Designing a minibinder against a DUF6881 protein

A tryptophan sits on a strand of the target, a DUF6881 domain-containing protein from Flavobacterium columnare, in a site it shares with tyrosines, glutamates and a loop bearing phenylalanine, proline and isoleucine. All structures and binding effects here are computed estimates that no experiment has tested.

Target sequence: MRYYKIEWIHNNNEEYPYLYILEIDSLQDETKKMEFYRDGRVYYATENIENGTFLSPIKFNDINDYNNSDDGEILKGIEITEENFNKQWLKGLACL

Starting binder, 81 residues: MSLLEKLIEVLEEILQKPTHVSEEKVKEVFDLFDKEGDDGNEISILIRDAFERYLYGEISNRELWDDVVKIVRKYKKEKNQ

Predicted structure:
């Protein structure tokens, strides 16, 4: 399993999350996703649960696809440890 | 490539970004329909319907993204039959 954090910096729009965390398996499939919104909403998905969002039906290619600046928005993606992922995941679940 | 395959390629490009359908991608979808016409395929019809509903304000950008996920899932499931 590999774990990623993606920050999405955008202009004061509550419609889109400011932070994602992802768990990716060896086949490059998303197995966990959690989205964090500026108003405190948290959505998540696993292979068995879809609570406000969905796992991607396409393969995860490269974290560098999430390191770009486009149309006044900035995406910053990094790989994180399993420990850091689990802390953030549990923090998000506590906000439900 | 068929119209359907071109449409699915655009939808897969949309899904490479988190939960947002850019207006540029919306234009690309309609441009494909304008250039190639309708192919009568069920999935192509679902794509046009979802993007038209977004264009006319019947669904939000997030709801369109959710529909894109569902449509790509349907395509992949039918392709694997």
């Amino acid at each position: 399993m590999r774990y990623y954090k993606i920050e999405w910096i955008h202009n004061n729009n509550e419609e889109y999350p400011y932070l994602y965390i992802l768990e990716i398996d060896s086949l490059q499939d998303e197995t966990k996703k959690m989205e964090f919104y500026r108003d405190g909403r948290v959505y998540y998905a696993t292979e068995n649960i879809e609570n406000g969002t969905f796992l991607s039906p396409i393969k995860f290619n490269d974290i560098n696809d999430y390191n770009n600046s486009d149309d006044g928005e900035i995406l910053k993606g990094i790989e994180i440890t399993e420990e850091n992922f689990n802390k953030q995941w549990l923090k998000g679940l506590a906000c439900l | 490539m068929s119209l359907l395959e071109k449409l699915i390629e655009v939808l897969e490009e949309i899904l490479q970004k988190p939960t947002h359908v850019s207006e540029e991608k919306v234009k690309e979808v309609f441009d494909l329909f304008d250039k190639e016409g309708d192919d009568g395929n069920e999935i192509s019809i679902l794509i046009r319907d979802a993007f038209e509903r977004y264009l006319y304000g019947e669904i939000s950008n997030r709801e369109l993204w959710d529909d894109v996920v569902k449509i790509v899932r349907k395509y992949k499931k039918e392709k694997n039959q």

Substitutions are always in the binder. Each design is made from, and compared with, the reference, the best design so far, which begins as the starting binder.

Binder E12, in helix 1, rests against target I58. Does E12L improve binding, or is it a liability? Prediction: neither; it is about neutral. The leucine only grazes I58, so its hydrophobicity probably finds little use. Small contact shifts elsewhere bring no net gain, and E12 stays.

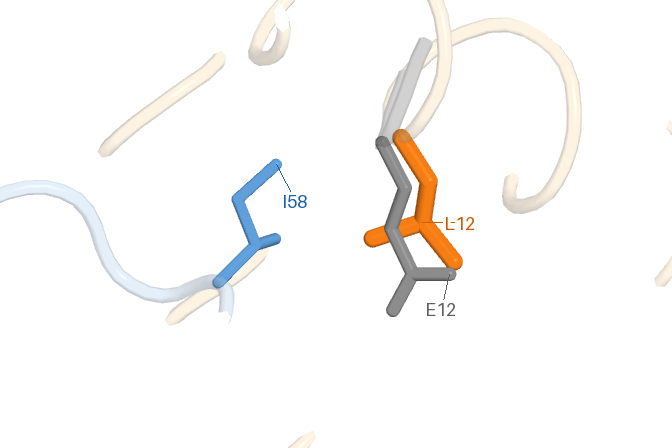
E12L beside target I58, with the old side chain gray, the new one orange and target residues blue. Throughout, dashed lines are the polar contacts of just the one model drawn; the text counts only contacts that most of the models share.

Binder L3, in helix 1, has no lasting target contact. In the following loop, P18 lies against target W8 and Y20, and H20 against target W8 and Y16. Is binding worse or better with L3F+P18I+H20Q? Prediction: better, and this becomes the reference. I18 packs against target Y20 and Y66, its backbone hydrogen-bonding to Y20. Q20 hydrogen-bonds to target Y16 and E73, and binder T19 settles onto target W8 and L75. F3 makes no steady contact, so the loop seems the likelier source, but no substitution is isolated.

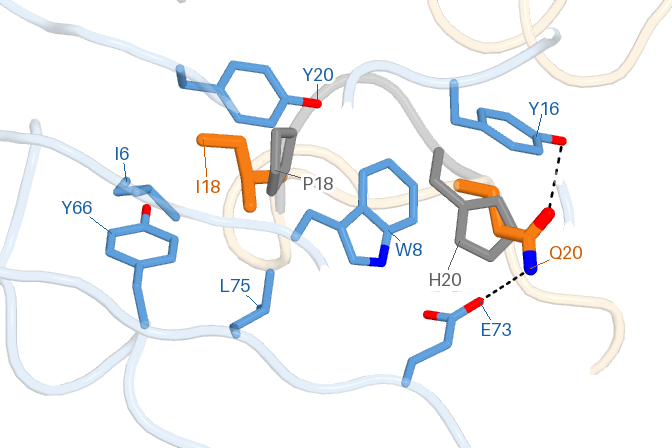
P18I and H20Q among target W8, Y16, Y20, Y66 and E73.

Binder K17, in that loop, just brushes target Y66 and L75. Is binding lower or higher after K17Q? Prediction: essentially the same. The glutamine finds no lasting partner, and the lysine apparently offers little to lose. The reference stands.

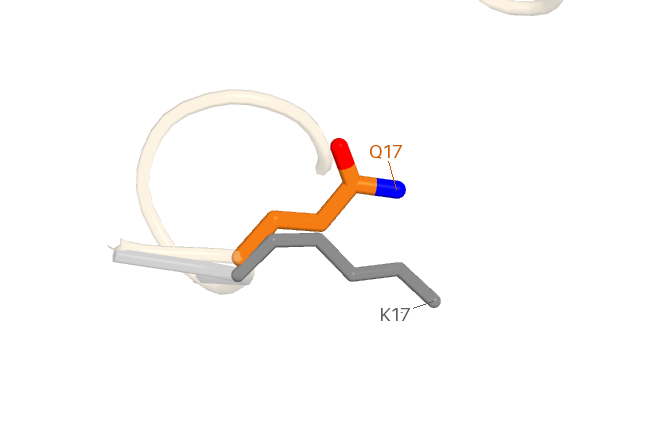
K17Q, with no target residue near enough to draw.

Binder D66, in helix 4, lies against target F54. If the binder carried D66F, would binding get stronger? Prediction: no, it would weaken. The binder docks differently, with the phenylalanine against target W8 and Y20. The bulky ring may not suit the original fit beside F54, and D66 stays.

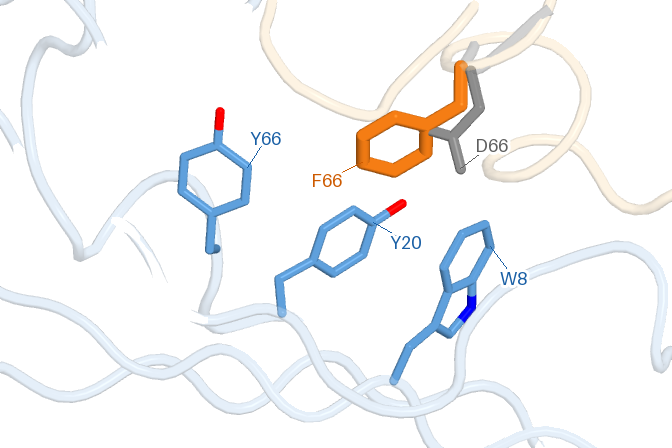
D66F with target W8, Y20 and Y66, the old binder overlaid on the new pose.

Binder K70, a turn further along, also leans on target F54. Is binding diminished in the K70Y variant? Prediction: no, it is about unchanged. The tyrosine makes no steady contact, while binder N61 and R62 gain contacts with target Y16, and binder R73 with target P57. These may offset the loss, or the lysine's contact may be minor. K70 stays.

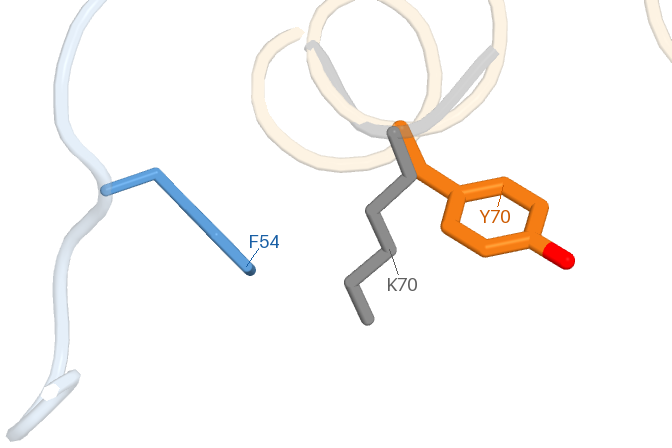
K70Y near target F54.

Binder R62, early in helix 4, forms a salt bridge with target E35 and hydrogen bonds to target Y37 and the G52 backbone. Does R62N improve binding, or is it a liability? Prediction: it is a severe liability, leaving no reliable bound arrangement. Short, uncharged asparagine presumably cannot span the partners that arginine's guanidinium group reaches. R62 stays.

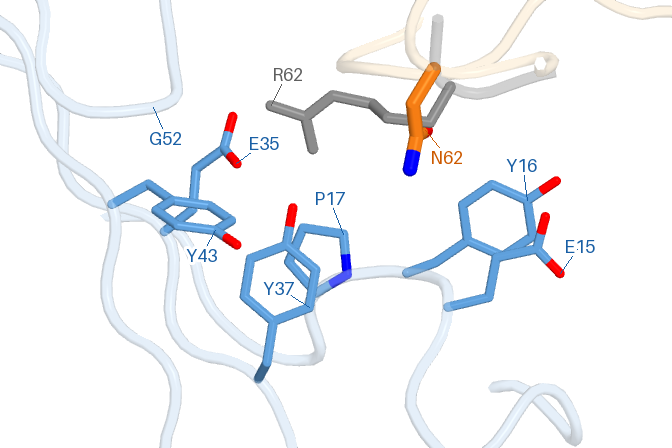
R62N with target E15, Y16, E35, Y37 and G52.

Binder T19, in the loop, sits against target W8 and L75. Is binding worse or better with T19S? Prediction: better, making this the reference. Serine only skims target W8 and E73, but binder I18 now also packs against target I6, W8 and L75, although binder Q16 and I18 each lose a backbone hydrogen bond. Removing a methyl group may make room for the neighboring isoleucine.

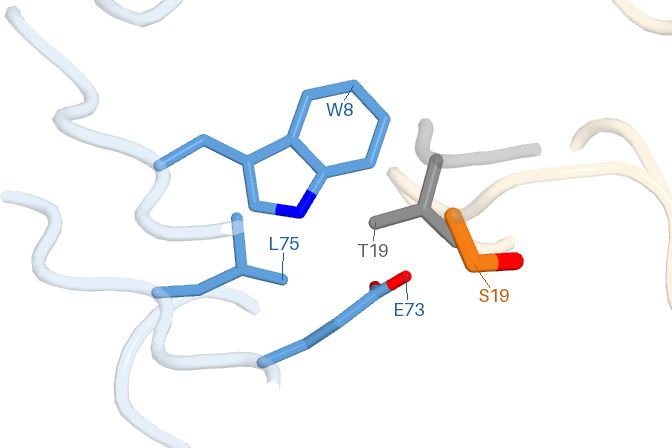
T19S near target W8, E73 and L75.

Binder L15, in helix 1, covers target P57 and I58, and S19 lightly touches target W8 and E73. Binder R62 now engages target E15, Y16 and T53 alongside its earlier partners. Is binding lower or higher after L15Y+S19M+R62W? Prediction: far lower, with no dependable docking, so the reference stands. Losing the arginine's network is a plausible cause, but any of these bulkier side chains could contribute.

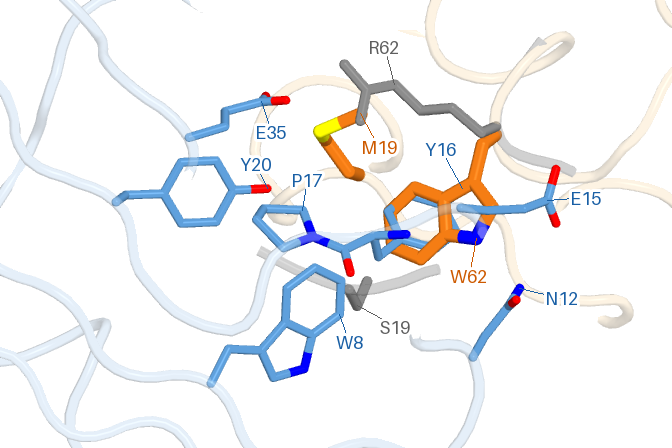
R62W and S19M overlaid on the earlier pose, near target W8, E15, Y16 and E35.

Binder Q16, at the end of helix 1, rests on target I58. If the binder carried Q16E, would binding get stronger? Prediction: no, it would weaken sharply, and the complex becomes uncertain. The shape hardly changes, so charge is the suspect, perhaps unwelcome against an isoleucine on an acid-rich target. The contacts alone do not explain so large a drop. Q16 stays.

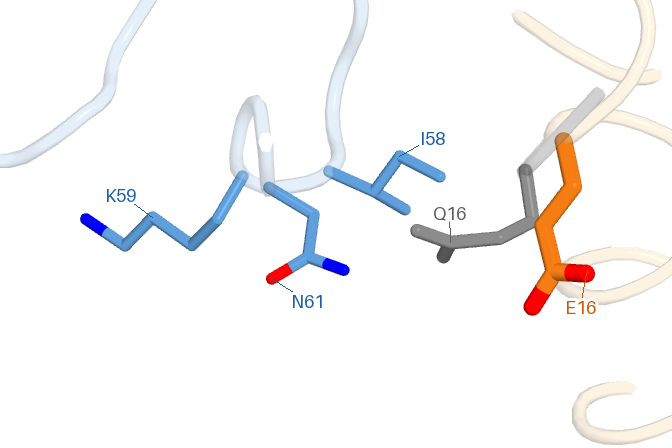
Q16E overlaid on the earlier pose, near target I58, K59 and N61.

Binder V21, in the loop, grazes target Y16; S60, just before helix 4, hydrogen-bonds to target E15; and K76, late in that helix, lies on target P57. Is binding diminished in the V21W+S60P+K76L variant? Prediction: yes, greatly, and no trustworthy pose emerges. Proline removes the serine's hydroxyl and constrains the backbone, while tryptophan adds bulk, but the causes cannot be separated. None is kept.

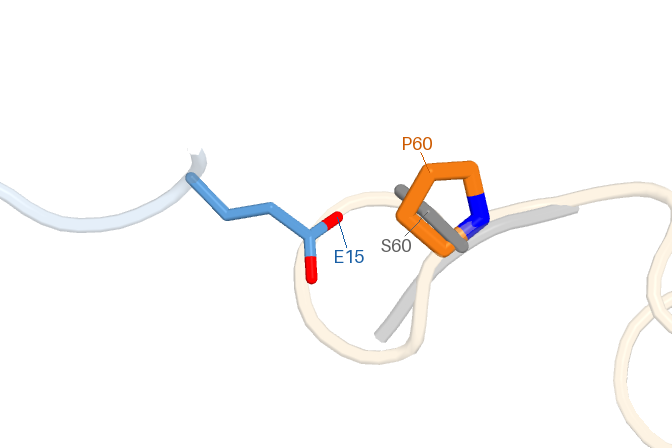
S60P overlaid on the earlier pose, beside target E15.

Binder L15 covers target P57 and I58. Binder Q20 packs against target W8 and Y16 and hydrogen-bonds to target N12 and E73, while binder R73, in helix 4, forms a salt bridge with target E50. Does L15Y+Q20K+R73K improve binding, or is it a liability? Prediction: it is a major liability, with the binder's placement unresolved. Both designs containing L15Y fare badly, which casts suspicion on it, but either lysine could disturb the polar pairings. The reference stands.

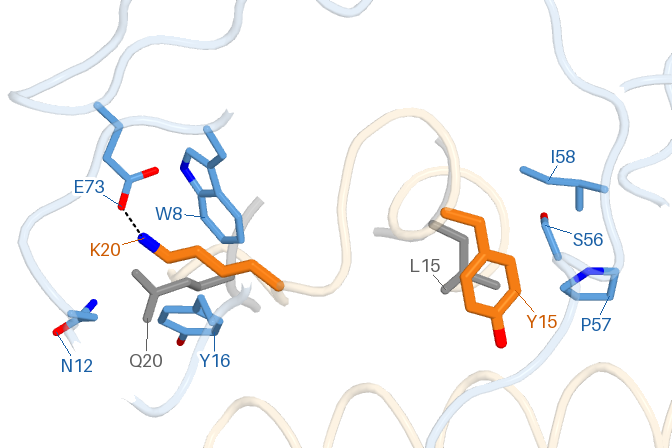
Q20K and L15Y with target W8, N12, Y16, P57, I58 and E73.

Binder K76 lies on target P57. Is binding worse or better with K76V? Prediction: much worse, without a convincing docked structure. Lysine's long hydrocarbon stem may reach the proline where valine cannot, and beta-branched valine suits helices poorly, though one packing contact hardly explains the size of the loss. K76 stays.

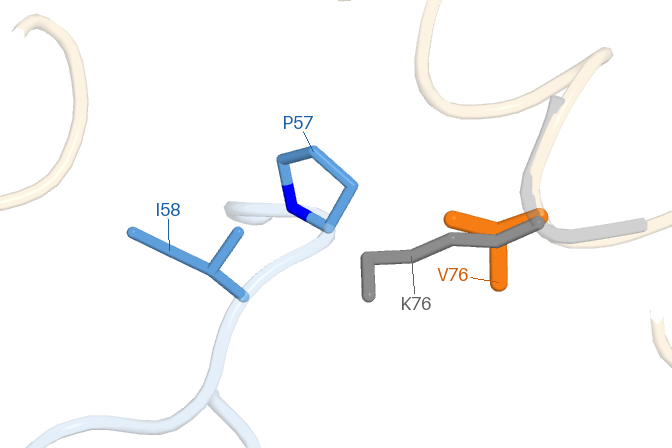
K76V overlaid on the earlier pose, near target P57 and I58.

Binder L15 and K76 both touch target P57, with L15 also on target I58, and R62 holds its network around target E35. Is binding lower or higher after L15F+R62K+K76N? Prediction: far lower, and the reference stands. F15 keeps both packing partners, but N76 scarcely reaches P57, and binder V69 loses it. K62 lies against target E15 and Y16 without the salt bridge or hydrogen bonds. That suggests positive charge alone cannot replace arginine, although the blame may be shared.

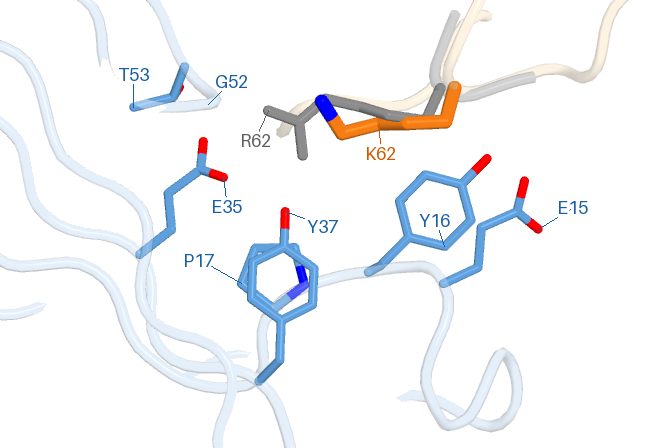
R62K with target E15, Y16, E35, Y37, G52 and T53.

Binder W65, in helix 4, makes glancing contact with target Y16. If the binder carried W65H, would binding get stronger? Prediction: yes, it would, and this becomes the reference. The smaller, more polar histidine touches Y16 just as lightly, so the contacts do not explain the gain.

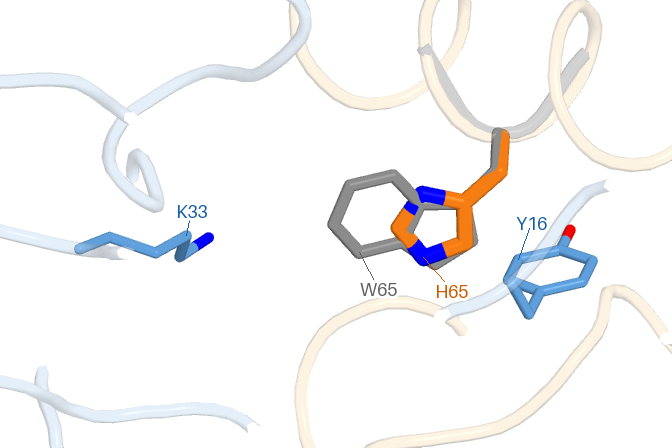
W65H near target Y16 and K33.

Binder K70 still leans on target F54. Is binding diminished in the K70R variant? Prediction: no, it is essentially undiminished. Arginine lies against the same ring, as one might expect of another long, positive side chain. With nothing gained, K70 stays.

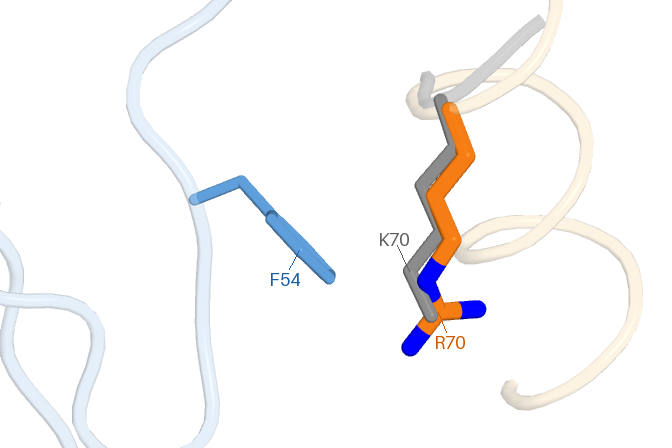
K70R beside target F54.

Binder I18 packs against target I6, W8, Y20, Y66 and L75, and S19 skims target W8, Y16 and E73. Binder Q20 rests on target W8 and Y16 and bonds to target N12 and E73. Does I18P+S19T+Q20H, which restores the starting loop, improve binding, or is it a liability? Prediction: it is a large liability. P18 retains only target Y20 and Y66, T19 takes up W8 and L75, and H20 keeps Y16 and E73 but loses W8 and N12. The loop substitutions evidently matter as a group, and the reference keeps them.

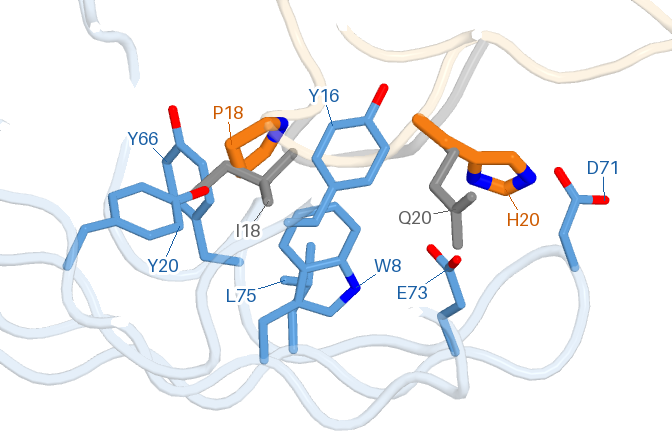
Q20H and I18P among target W8, Y16, Y20, Y66, E73 and L75.

Binder L15 covers target P57 and I58. Is binding worse or better with L15E? Prediction: much worse. The glutamate holds no steady contact, binder V69 slips off target P57, and binder R62 loses a backbone hydrogen bond to target E15. A carboxylate is probably a poor partner for this nonpolar patch, and L15 stays.

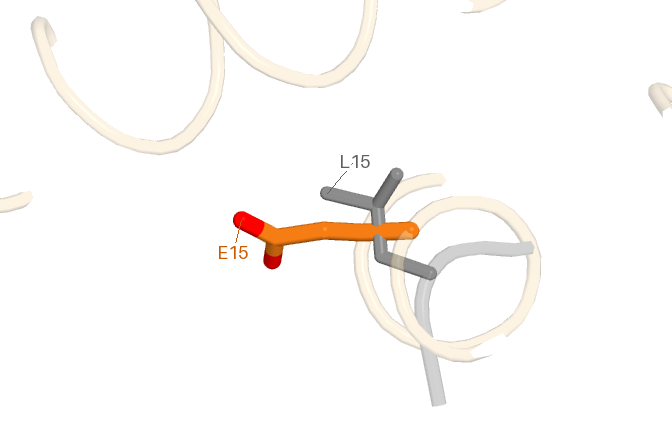
L15E, the old binder overlaid on the new pose, with no target residue near enough to draw.

Binder S19 lightly touches target W8, Y16 and E73. Is binding lower or higher after S19T? Prediction: essentially the same, so serine stays. Threonine packs against target W8 and L75, and binder Q16 regains its backbone hydrogen bond to target Y66, while binder I18 loses target I6 and W8. The two loop residues appear to trade contacts. Serine's earlier advantage, seen before W65H, does not recur, so any preference is tentative.

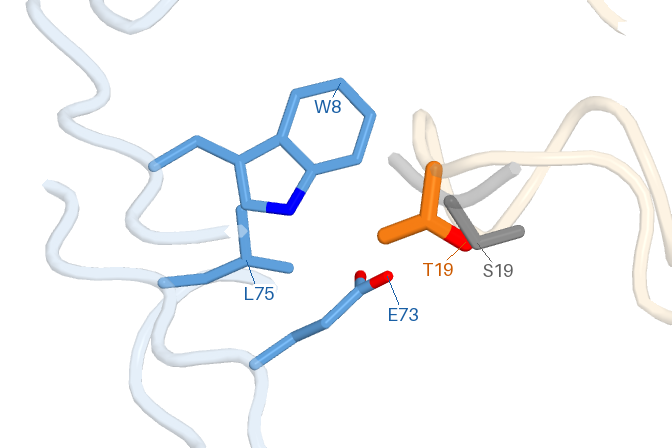
S19T near target W8, E73 and L75.

Binder Q20 packs against target W8 and Y16 and hydrogen-bonds to target N12 and E73. If the binder carried Q20L, would binding get stronger? Prediction: no, it would weaken. Leucine keeps the aromatic contacts but cannot make either hydrogen bond, which probably accounts for the loss. Q20 stays.

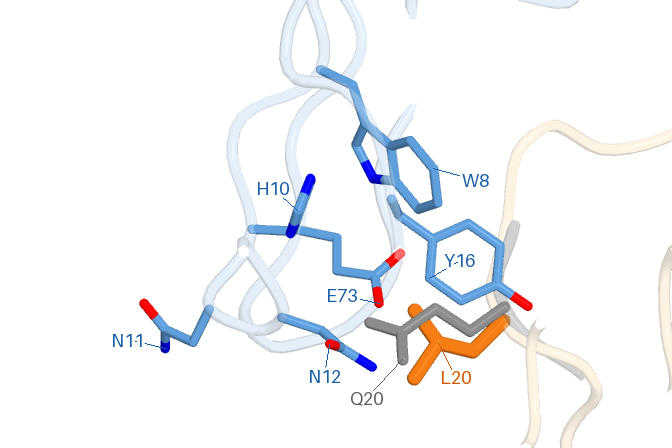
Q20L among target W8, N12, Y16 and E73.

The best design overall carries L3F+P18I+T19S+H20Q+W65H. It has a confidently modeled interface and is predicted to bind far better than the starting binder.

Final sequence: MSFLEKLIEVLEEILQKISQVSEEKVKEVFDLFDKEGDDGNEISILIRDAFERYLYGEISNRELHDDVVKIVRKYKKEKNQ

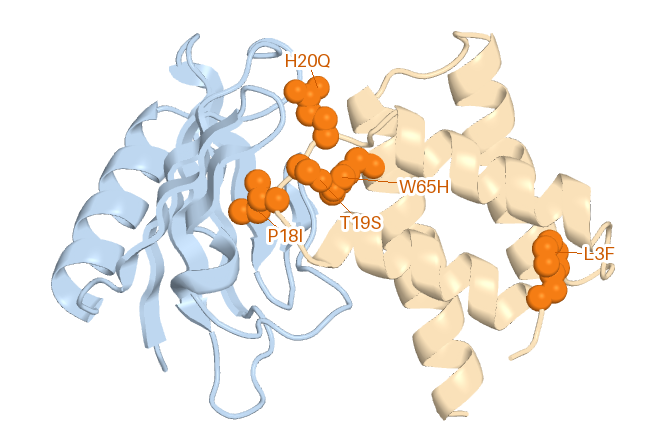
The final complex, target pale blue and binder pale orange, with side chains that differ from the start as orange spheres.

What does this target want from a binder? The predictions favor arginine at binder position 62, linking target E35, Y37 and the G52 backbone. They favor a loop with isoleucine at 18 against the hydrophobic patch around target W8, a small residue at 19, and glutamine at 20, which both packs and hydrogen-bonds. Around target P57 and I58, they favor leucine at 15, uncharged glutamine at 16 and long lysine at 76. Histidine is preferred to tryptophan at 65 for unclear reasons, while 12, 17 and 70 tolerate the substitutions tried. Binder S60 and R73 supply polar contacts to target E15 and E50, but neither is tested alone. The predictions argue against glutamate at 15 or 16, a bulky ring at 66, a short side chain at 62 or 76, and a purely hydrophobic one at 20.